Scientist: What is the starting design, and how does it sit?

Colleague: It is a 78-residue minibinder against the FERM domain of human unconventional myosin-VIIb. Everything we say about structures and binding comes from computational prediction, not measurement.

Scientist: The target sequence is: ICHKIYFPNDTSEMLEVVANTRVRDVCDSIATRLQLASWEGCSLFIKISDKVISQKEGDFFFDSLREVSDWVKKNKPQKEGAPVTLPYQVYFMRKLWLNISPGKDVNADTILHYHQELPKYLRGFHKCSREDAIHLAGLIYKAQFNNDRSQLASVPKILRELVPENLTRLMSSEEWKKSILLAYDKHKDKTVEEAKVAFLKWICRWPTFGSAFFEVKQTSEPSYPDVILIAINRHGVLLIHPKTKDLLTTYPFTKISSWSSGSTYFHMALGSLGRGSRLLCETSLGYKMDDLLTSYVQQLLSAM

The starting binder is: MRLNMFFEANPKEFEEEYDEHVEFYAEEFLDDEEKKRKFRRKMEKIKKILEELGKDGSYFLLTVYGDGKVTYKYAKVN

The predicted pose of the binder on its target:
């Protein structure tokens, strides 16, 4: 049976999957087809209902899919007339960003990493200066339109595709267009692939590179805003001010002694159990935060 | 619902660290004394297994699931 697997660059592949095909077998086939150096740290993700759930590499593909579907059904109110089977899509993407250096695997960078990082960048989750945003907009324009300068006239109309949403009002749309044109001209001799890699090389210096971001409500720490941004990445857990994007604090994995999730919360014990702080987050994404944090810690334990 | 416990312990520290985590979970997440006693009993059996494995300074990750299942992983620090 052929099954469709989607990639972050909006392409897909049809792969043969049978009853005894494991998730890792699918990942091996994908790495071959996409000419990736390795799929280590990548995973298959099931997008189903409002959930995004990674599959475990050792599981049988269809058994894992069934388990995910059953879990989603249990956590969803049953309504008369609800579908017996839920529609879903399977994506192959990077989950763990350990040891990622832009430029080392250009196919992974251009098919996966750029297209995973760009939406998070444009949502304004990183601390980013206006000058950085101008430079990166030039690279994004090159990556999107290559040598087609006719689209520069459309920059004011497509500004949200080039500039983080929280920075667009720092200049008029015409001032942005002028600045982006100058930035783009510095990269006109790059290929589309080189522009994508250059974008990644620029942002990989940021402490938030390769993060999953979670906006959560908390009352545990009165000195923090009620709503905070949490990044989980190769460095650990970062607590971020939701407006300024400044780091409030950072916790390497060895400083996170406990975490728990439920359908409405995510909880962490930060530092020691007796003397550290605890953070209770209101979120529907606790399952995702828990899985990601656990997966990073498991990877670190395996590398020891 | 699940709970994860992550700590470092050498052989001298292991019992204290492990017991601290077990009591943290029991008191924070269980509301019934019978559930607490069953949990402590199960975790004591697992503690005996892990004491041998942690004798050279190790990191431990334990996951406690809503159905009472417990899994664990460890690594040596040397």
């Amino acid at each position: 049976i052929c099954h469709k697997i989607y990639f972050p660059n909006d392409t897909s592949e049809m792969l043969e999957v049978v009853a005894n095909t494991r998730v890792r077998d699918v990942c091996d086939s994908i790495a071959t087809r996409l000419q990736l150096a390795s799929w280590e740290g990548c995973s298959l993700f099931i997008k189903i209902s409002d959930k995004v759930i990674s599959q475990k590499e050792g599981d049988f593909f269809f058994d894992s899919l069934r388990e995910v579907s059953d879990w989603v059904k249990k956590n969803k109110p049953q309504k008369e007339g609800a579908p017996v089977t839920l529609p879903y899509q399977v994506y192959f993407m990077r989950k763990l960003w350990l040891n990622i250096s832009p430029g080392k695997d250009v196919n992974a960078d251009t098919i996966l990493h750029y297209h995973q990082e760009l939406p998070k960048y444009l949502r304004g989750f990183h601390k980013c200066s206006r000058e950085d945003a101008i430079h990166l907009a030039g690279l994004i324009y090159k990556a999107q339109f290559n040598n087609d300068r006719s689209q520069l006239a459309s920059v004011p109309k497509i500004l949200r595709e080039l500039v983080p949403e929280n920075l667009t009002r720092l200049m008029s749309s015409e001032e942005w267009k002028k600045s982006i044109l100058l930035a783009y001209d510095k990269h006109k001799d790059k290929t589309v692939e080189e522009a994508k890699v250059a974008f990644l090389k620029w942002i990989c210096r940021w402490p938030t590179f390769g993060s999953a971001f979670f906006e959560v409500k908390q009352t545990s720490e009165p000195s923090y805003p009620d709503v905070i941004l949490i990044a989980i990445n190769r460095h650990g857990v970062l607590l971020i001010h939701p407006k300024t994007k400044d780091l409030l604090t950072t916790y390497p994995f060895t400083k996170i002694s406990s975490w728990s999730s439920g359908s409405t919360y995510f909880h962490m014990a930060l530092g020691s159990l007796g003397r550290g702080s605890r953070l209770l987050c209101e979120t529907s994404l606790g399952y995702k935060m828990d899985d990601l944090l656990t997966s990073y810690v498991q990877q670190l334990l395996s590398a020891m | 619902m699940r709970l994860n416990m992550f700590f470092e312990a050498n052989p001298k520290e292991f019992e204290e660290e492990y017991d601290e985590h077990v009591e943290f979970y029991a008191e924070e997440f269980l509301d019934d004394e019978e559930k607490k006693r069953k949990f402590r009993r199960k975790m004591e059996k697992i503690k005996k297994i892990l004491e041998e494995l942690g004798k050279d300074g190790s990191y431990f990750l334990l996951t406690v699931y809503g159905d009472g299942k417990v899994t664990y992983k460890y690594a040596k620090v040397n």

Which parts meet?

Colleague: The binder's first strand pairs with a target strand, R2, N4 and F6 making backbone hydrogen bonds to target S261, W259 and S257. Binder F6 and L61 lie against target W259, V297 and L301, while the binder's first helix covers target H267, L273 and R278.

Scientist: What about the binder mutations P11->S + L61->I + K73->T?

Colleague: P11 has no steady contact, L61 also touches target Q298, and K73 hydrogen-bonds to target Q298 and S302. Predicted affinity is about unchanged, so the parent sequence stays. I61 keeps the hydrophobic contacts, while T73 loses the hydrogen bonds, suggesting they are dispensable.

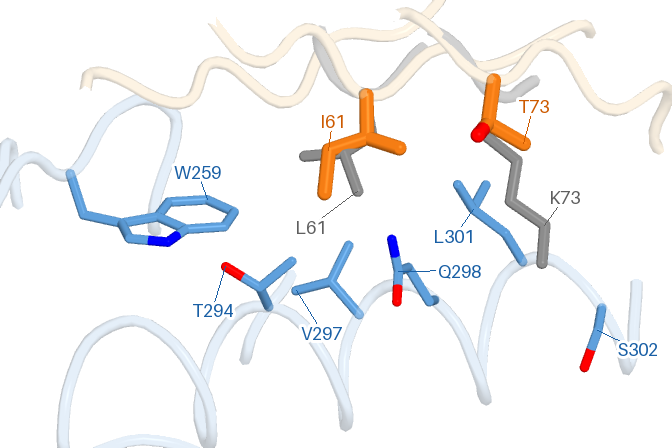
L61->I + K73->T near target W259, Q298, L301 and S302, with old side chains gray, new ones orange and target residues blue. The close-ups each come from a single predicted structure, whose polar contacts are dashed; the description keeps to bonds found in a majority of the models.

Scientist: And E51->L, in the second helix?

Colleague: E51 makes no lasting target contact. The mutant ranks better and becomes the parent sequence. L51 makes none either; binder M5 and F6 gain contacts with target L273 and L300, but the cause is unclear.

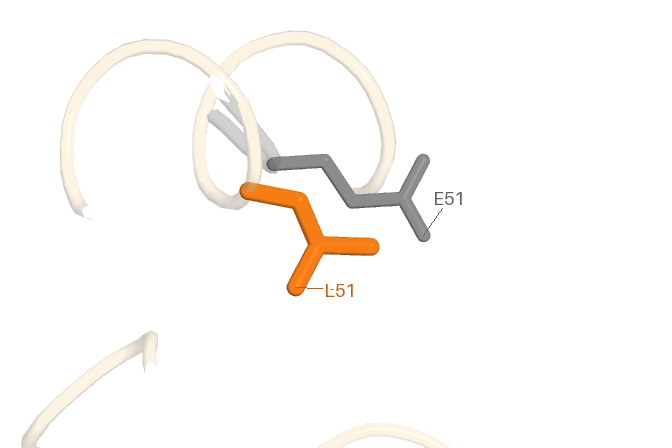
E51->L, with the old binder overlaid on the new pose and no target residue close enough to draw.

Scientist: What does F24->E do in the first helix?

Colleague: F24 rests against target H267 and R278. Predicted affinity decreases. Glutamate forms a salt bridge with R278 but leaves H267, so charge pairing apparently cannot replace the ring's packing.

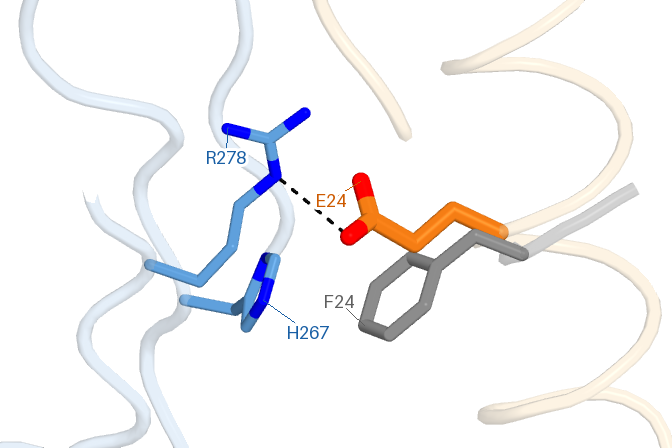
F24->E beside target H267 and R278.

Scientist: How about V64->T, in the second strand?

Colleague: V64 is outside the interface. This one ranks worse. Threonine also stays outside; its hydroxyl may suit the binder's own fold less well.

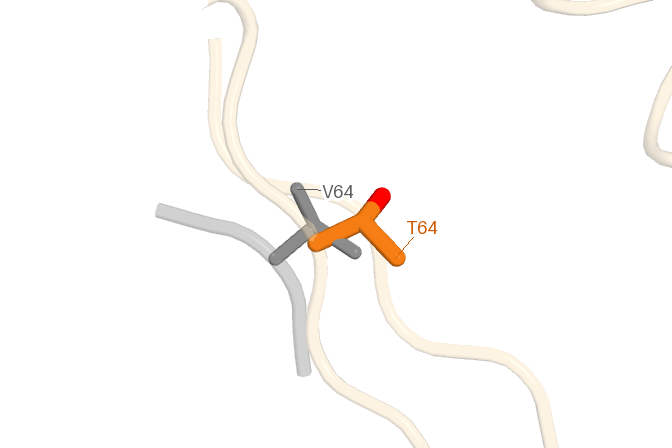
V64->T, with no target residue nearby.

Scientist: Suppose a round combines E13->Y + E16->D + F24->L?

Colleague: In the first helix, E13 has no steady partner, E16 grazes target R275, and F24 covers target H267 and R278. Predicted affinity is much lower. Y13 and D16 make no steady contact, and L24 keeps only R278. Losing the ring may matter, though the mutations aren't separated.

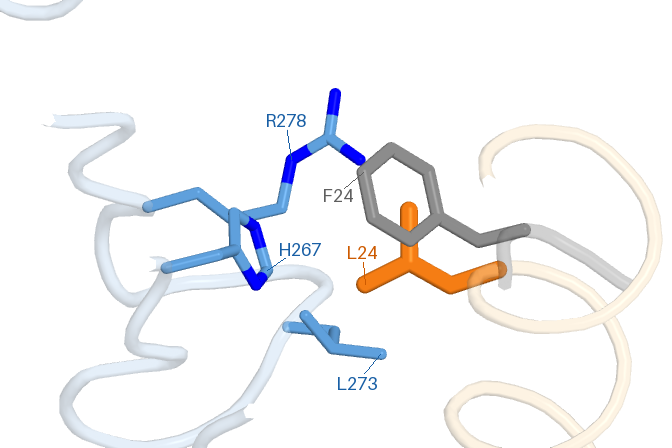
F24->L near target H267, L273 and R278.

Scientist: And F29->H?

Colleague: In the parent sequence, this first-helix residue nestles against target Y265, H267 and L280. The mutation is predicted to destabilize the complex greatly. Histidine retains only Y265, probably being too polar for this patch.

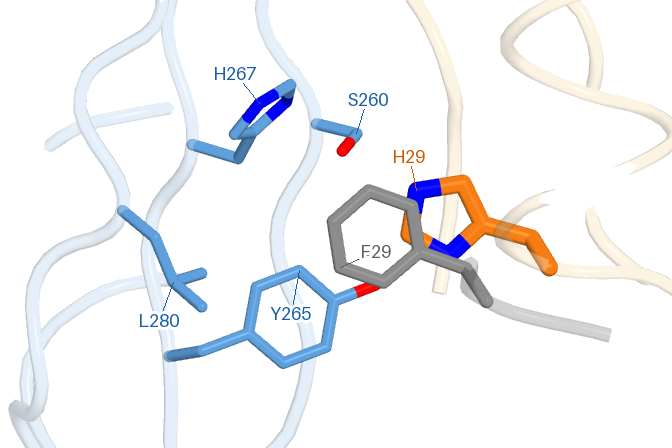
F29->H among target S260, Y265, H267 and L280.

Scientist: What happens with K73->R, in the third strand?

Colleague: K73 lies along target L301 and bonds to Q298 and S302. The ranking hardly moves, and lysine stays. Arginine merely brushes L301, again suggesting those bonds add little.

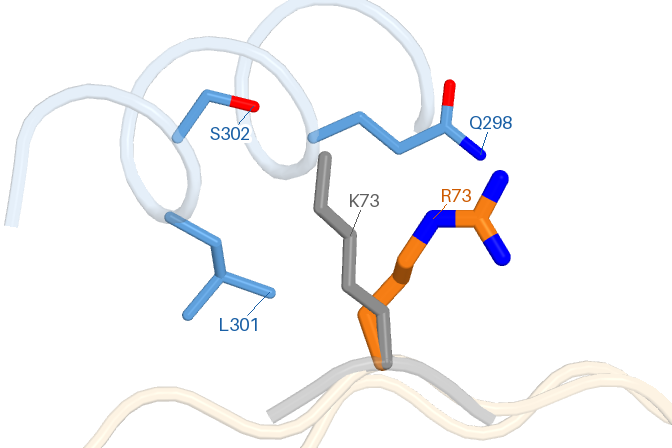
K73->R beside target Q298, L301 and S302.

Scientist: What about H21->T, in the first helix?

Colleague: H21 hydrogen-bonds to target S258, R278 and the backbone of L273. Predicted affinity increases, and T21 joins L51 in the parent sequence. Threonine touches only L273, while binder Y25 gains hydrogen bonds to target S258 and H267. A smaller residue may let the helix settle differently.

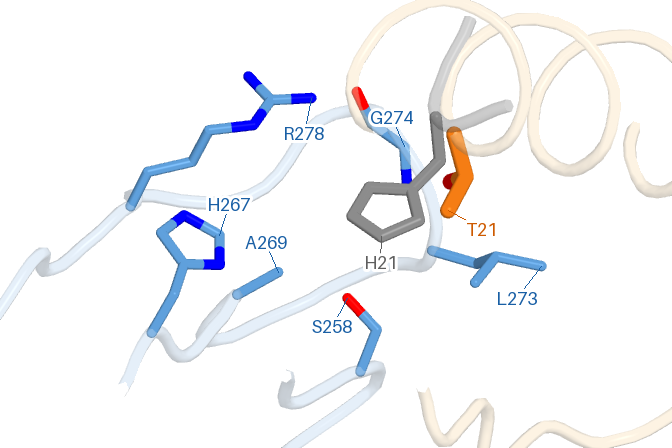
H21->T near target S258, H267, L273 and R278.

Scientist: How does F24->E fare on this background?

Colleague: F24 still spans target H267 and R278. The mutant is predicted to bind far worse. Glutamate again pairs with R278 and abandons H267, and binder Y25 loses its new bonds, suggesting the ring supports neighboring contacts too.

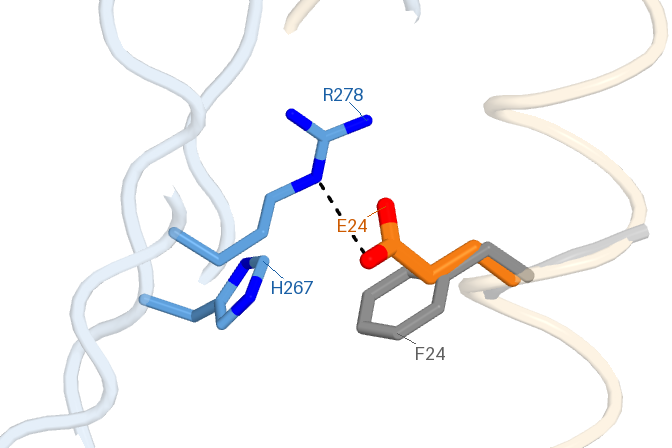
F24->E with target H267 and R278.

Scientist: And L3->M + F24->D + F29->S?

Colleague: L3 skims target W259 and S260, while the phenylalanines cover target Y265, H267, R278 and L280. Predicted affinity decreases sharply. M3 meets S260, D24 forms a salt bridge with R278, and S29 scarcely reaches Y265. Lost aromatic packing is a plausible cause, though no mutation is isolated here.

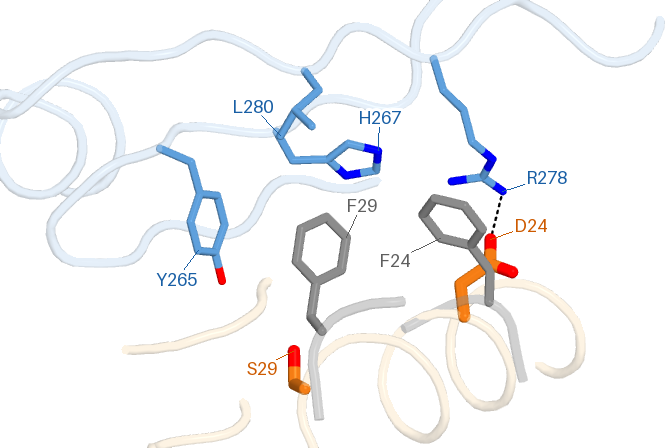
F24->D + F29->S facing target Y265, H267, R278 and L280.

Scientist: What does E8->L do in the first strand?

Colleague: E8 has no stable target partner. The design ranks worse. Leucine finds none either; binder Y25 loses its bonds to the target, but nothing local explains that.

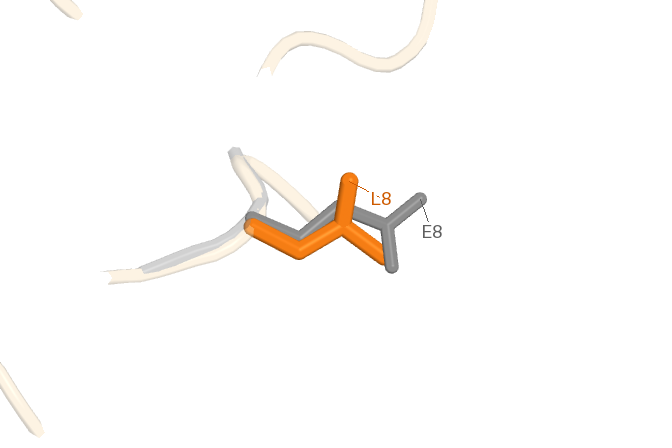
E8->L, with no target residue in drawing range.

Scientist: How about K73->I?

Colleague: K73 still contacts target Q298, L301 and S302. Predicted affinity is far lower. Isoleucine touches Q298 and L301 without hydrogen bonding. The threonine and arginine designs lose those bonds without penalty, so their loss doesn't explain this result.

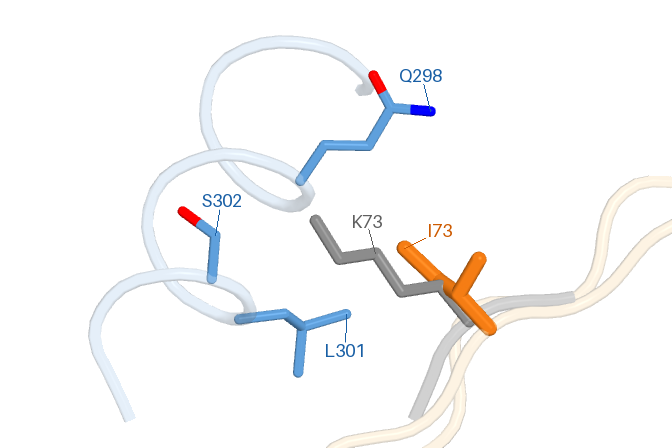
K73->I next to target Q298, L301 and S302.

Scientist: And T21->F?

Colleague: T21 touches just target L273. The mutant is predicted to bind worse. Phenylalanine adds target S258, but binder Y25 loses its bond there, perhaps through crowding.

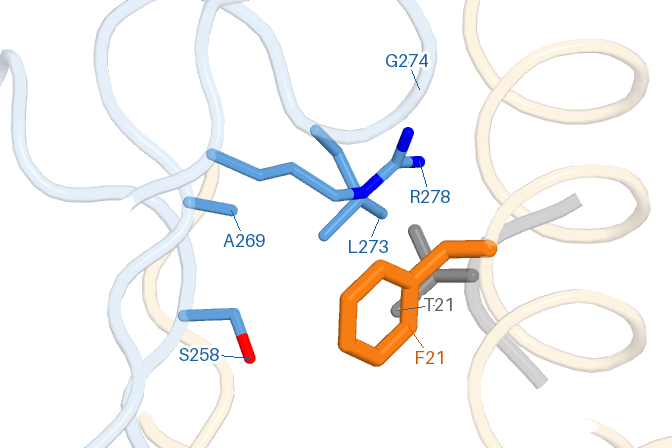
T21->F near target S258, A269, L273 and R278.

Scientist: What about T21->Y?

Colleague: Starting from that same contact with target L273, predicted affinity decreases. Tyrosine bonds to target S258 and also reaches A269 and R278, while binder Y25 again loses its S258 bond. Small size seems to matter more here than added contacts.

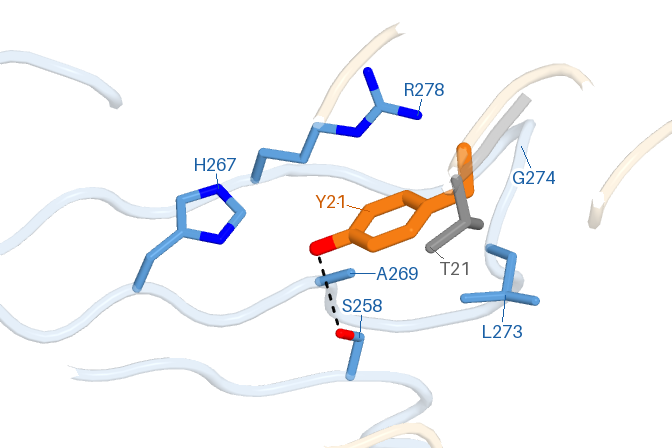
T21->Y among target S258, A269, L273 and R278.

Scientist: What happens with N4->L?

Colleague: N4 sits against target W259 and hydrogen-bonds to its backbone, D290 and T294. The change is predicted to destabilize the complex. Leucine keeps the strand pairing and touches W259 and T294, but its side chain cannot hydrogen-bond, which is the likely cost.

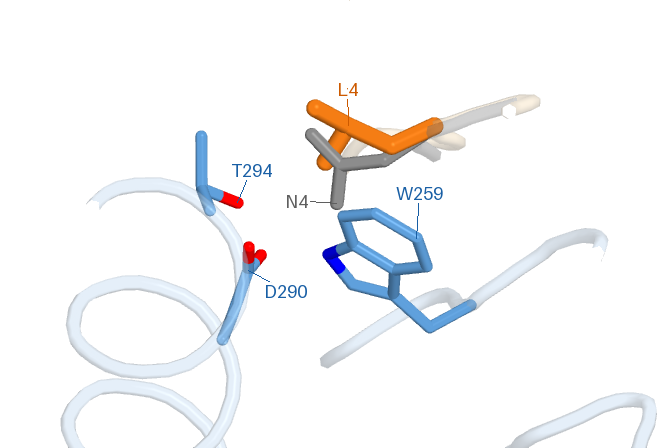
N4->L beside target W259, D290 and T294.

Scientist: And a round with F7->L + E17->A + Y25->F?

Colleague: F7, in the first strand, has no steady contact. E17 touches target L273, and Y25 bonds to target S258 and H267 while lying against S260. Predicted affinity is higher, so all three enter the parent sequence. L7 reaches target S257, A17 keeps L273, and F25 keeps only S260. The tyrosine's bonds appear dispensable in this combination, but no single mutation can take the credit.

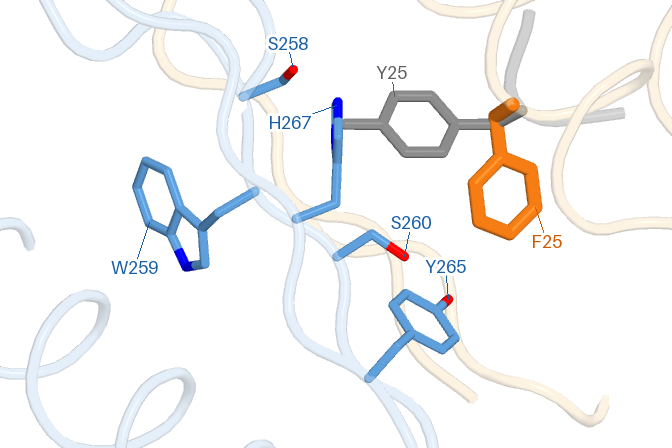
Y25->F near target S258, S260 and H267.

Scientist: How does E8->L fare in this parent sequence?

Colleague: E8 still lacks a target partner. Predicted affinity is essentially the same, and glutamate stays. L8 makes no steady contact either, so its earlier penalty may depend on the surrounding sequence.

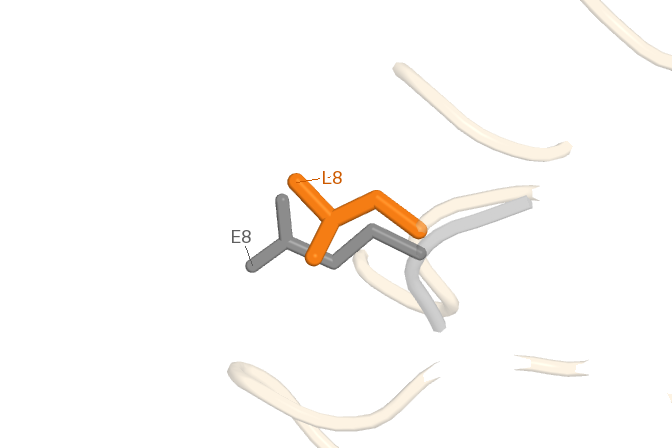
E8->L, with no target residue close enough to show.

Scientist: Which design is best overall?

Colleague: The one carrying F7->L + E17->A + H21->T + Y25->F + E51->L. It ranks far better than the start, with a confidently predicted interface. Its sequence is: MRLNMFLEANPKEFEEAYDETVEFFAEEFLDDEEKKRKFRRKMEKIKKILLELGKDGSYFLLTVYGDGKVTYKYAKVN

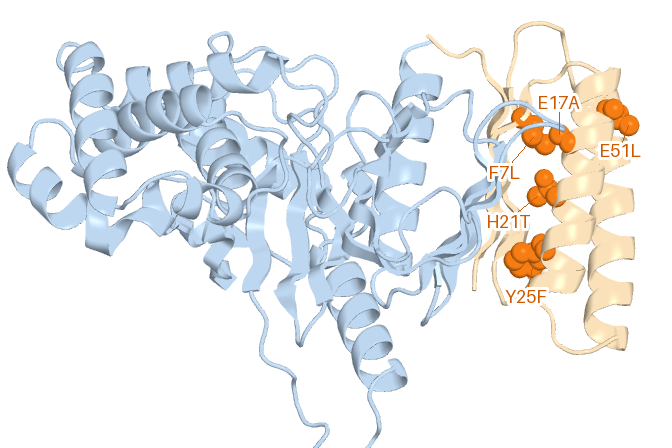
The whole final complex, with the target pale blue, the binder pale orange and side chains that differ from the start as orange spheres.

Scientist: So what does this target want from a binder?

Colleague: The predictions favor a binder strand paired along target S257 to S261, with a hydrogen-bonding asparagine at binder position 4. Hydrophobic binder residues F6 and L61 cover target W259, V297 and L301, though F6 is never varied. On the binder's helix, the predictions favor phenylalanines at 24 and 29, against target Y265, H267, R278 and L280, and a small residue such as threonine at 21, beside target L273.

They disfavor trading the ring at binder position 24 for a salt bridge, polar replacements at 29, bulky rings at 21, and isoleucine at 73, where arginine is tolerated. Binder positions outside the interface count too, with leucine favored over glutamate at 51 and valine over threonine at 64.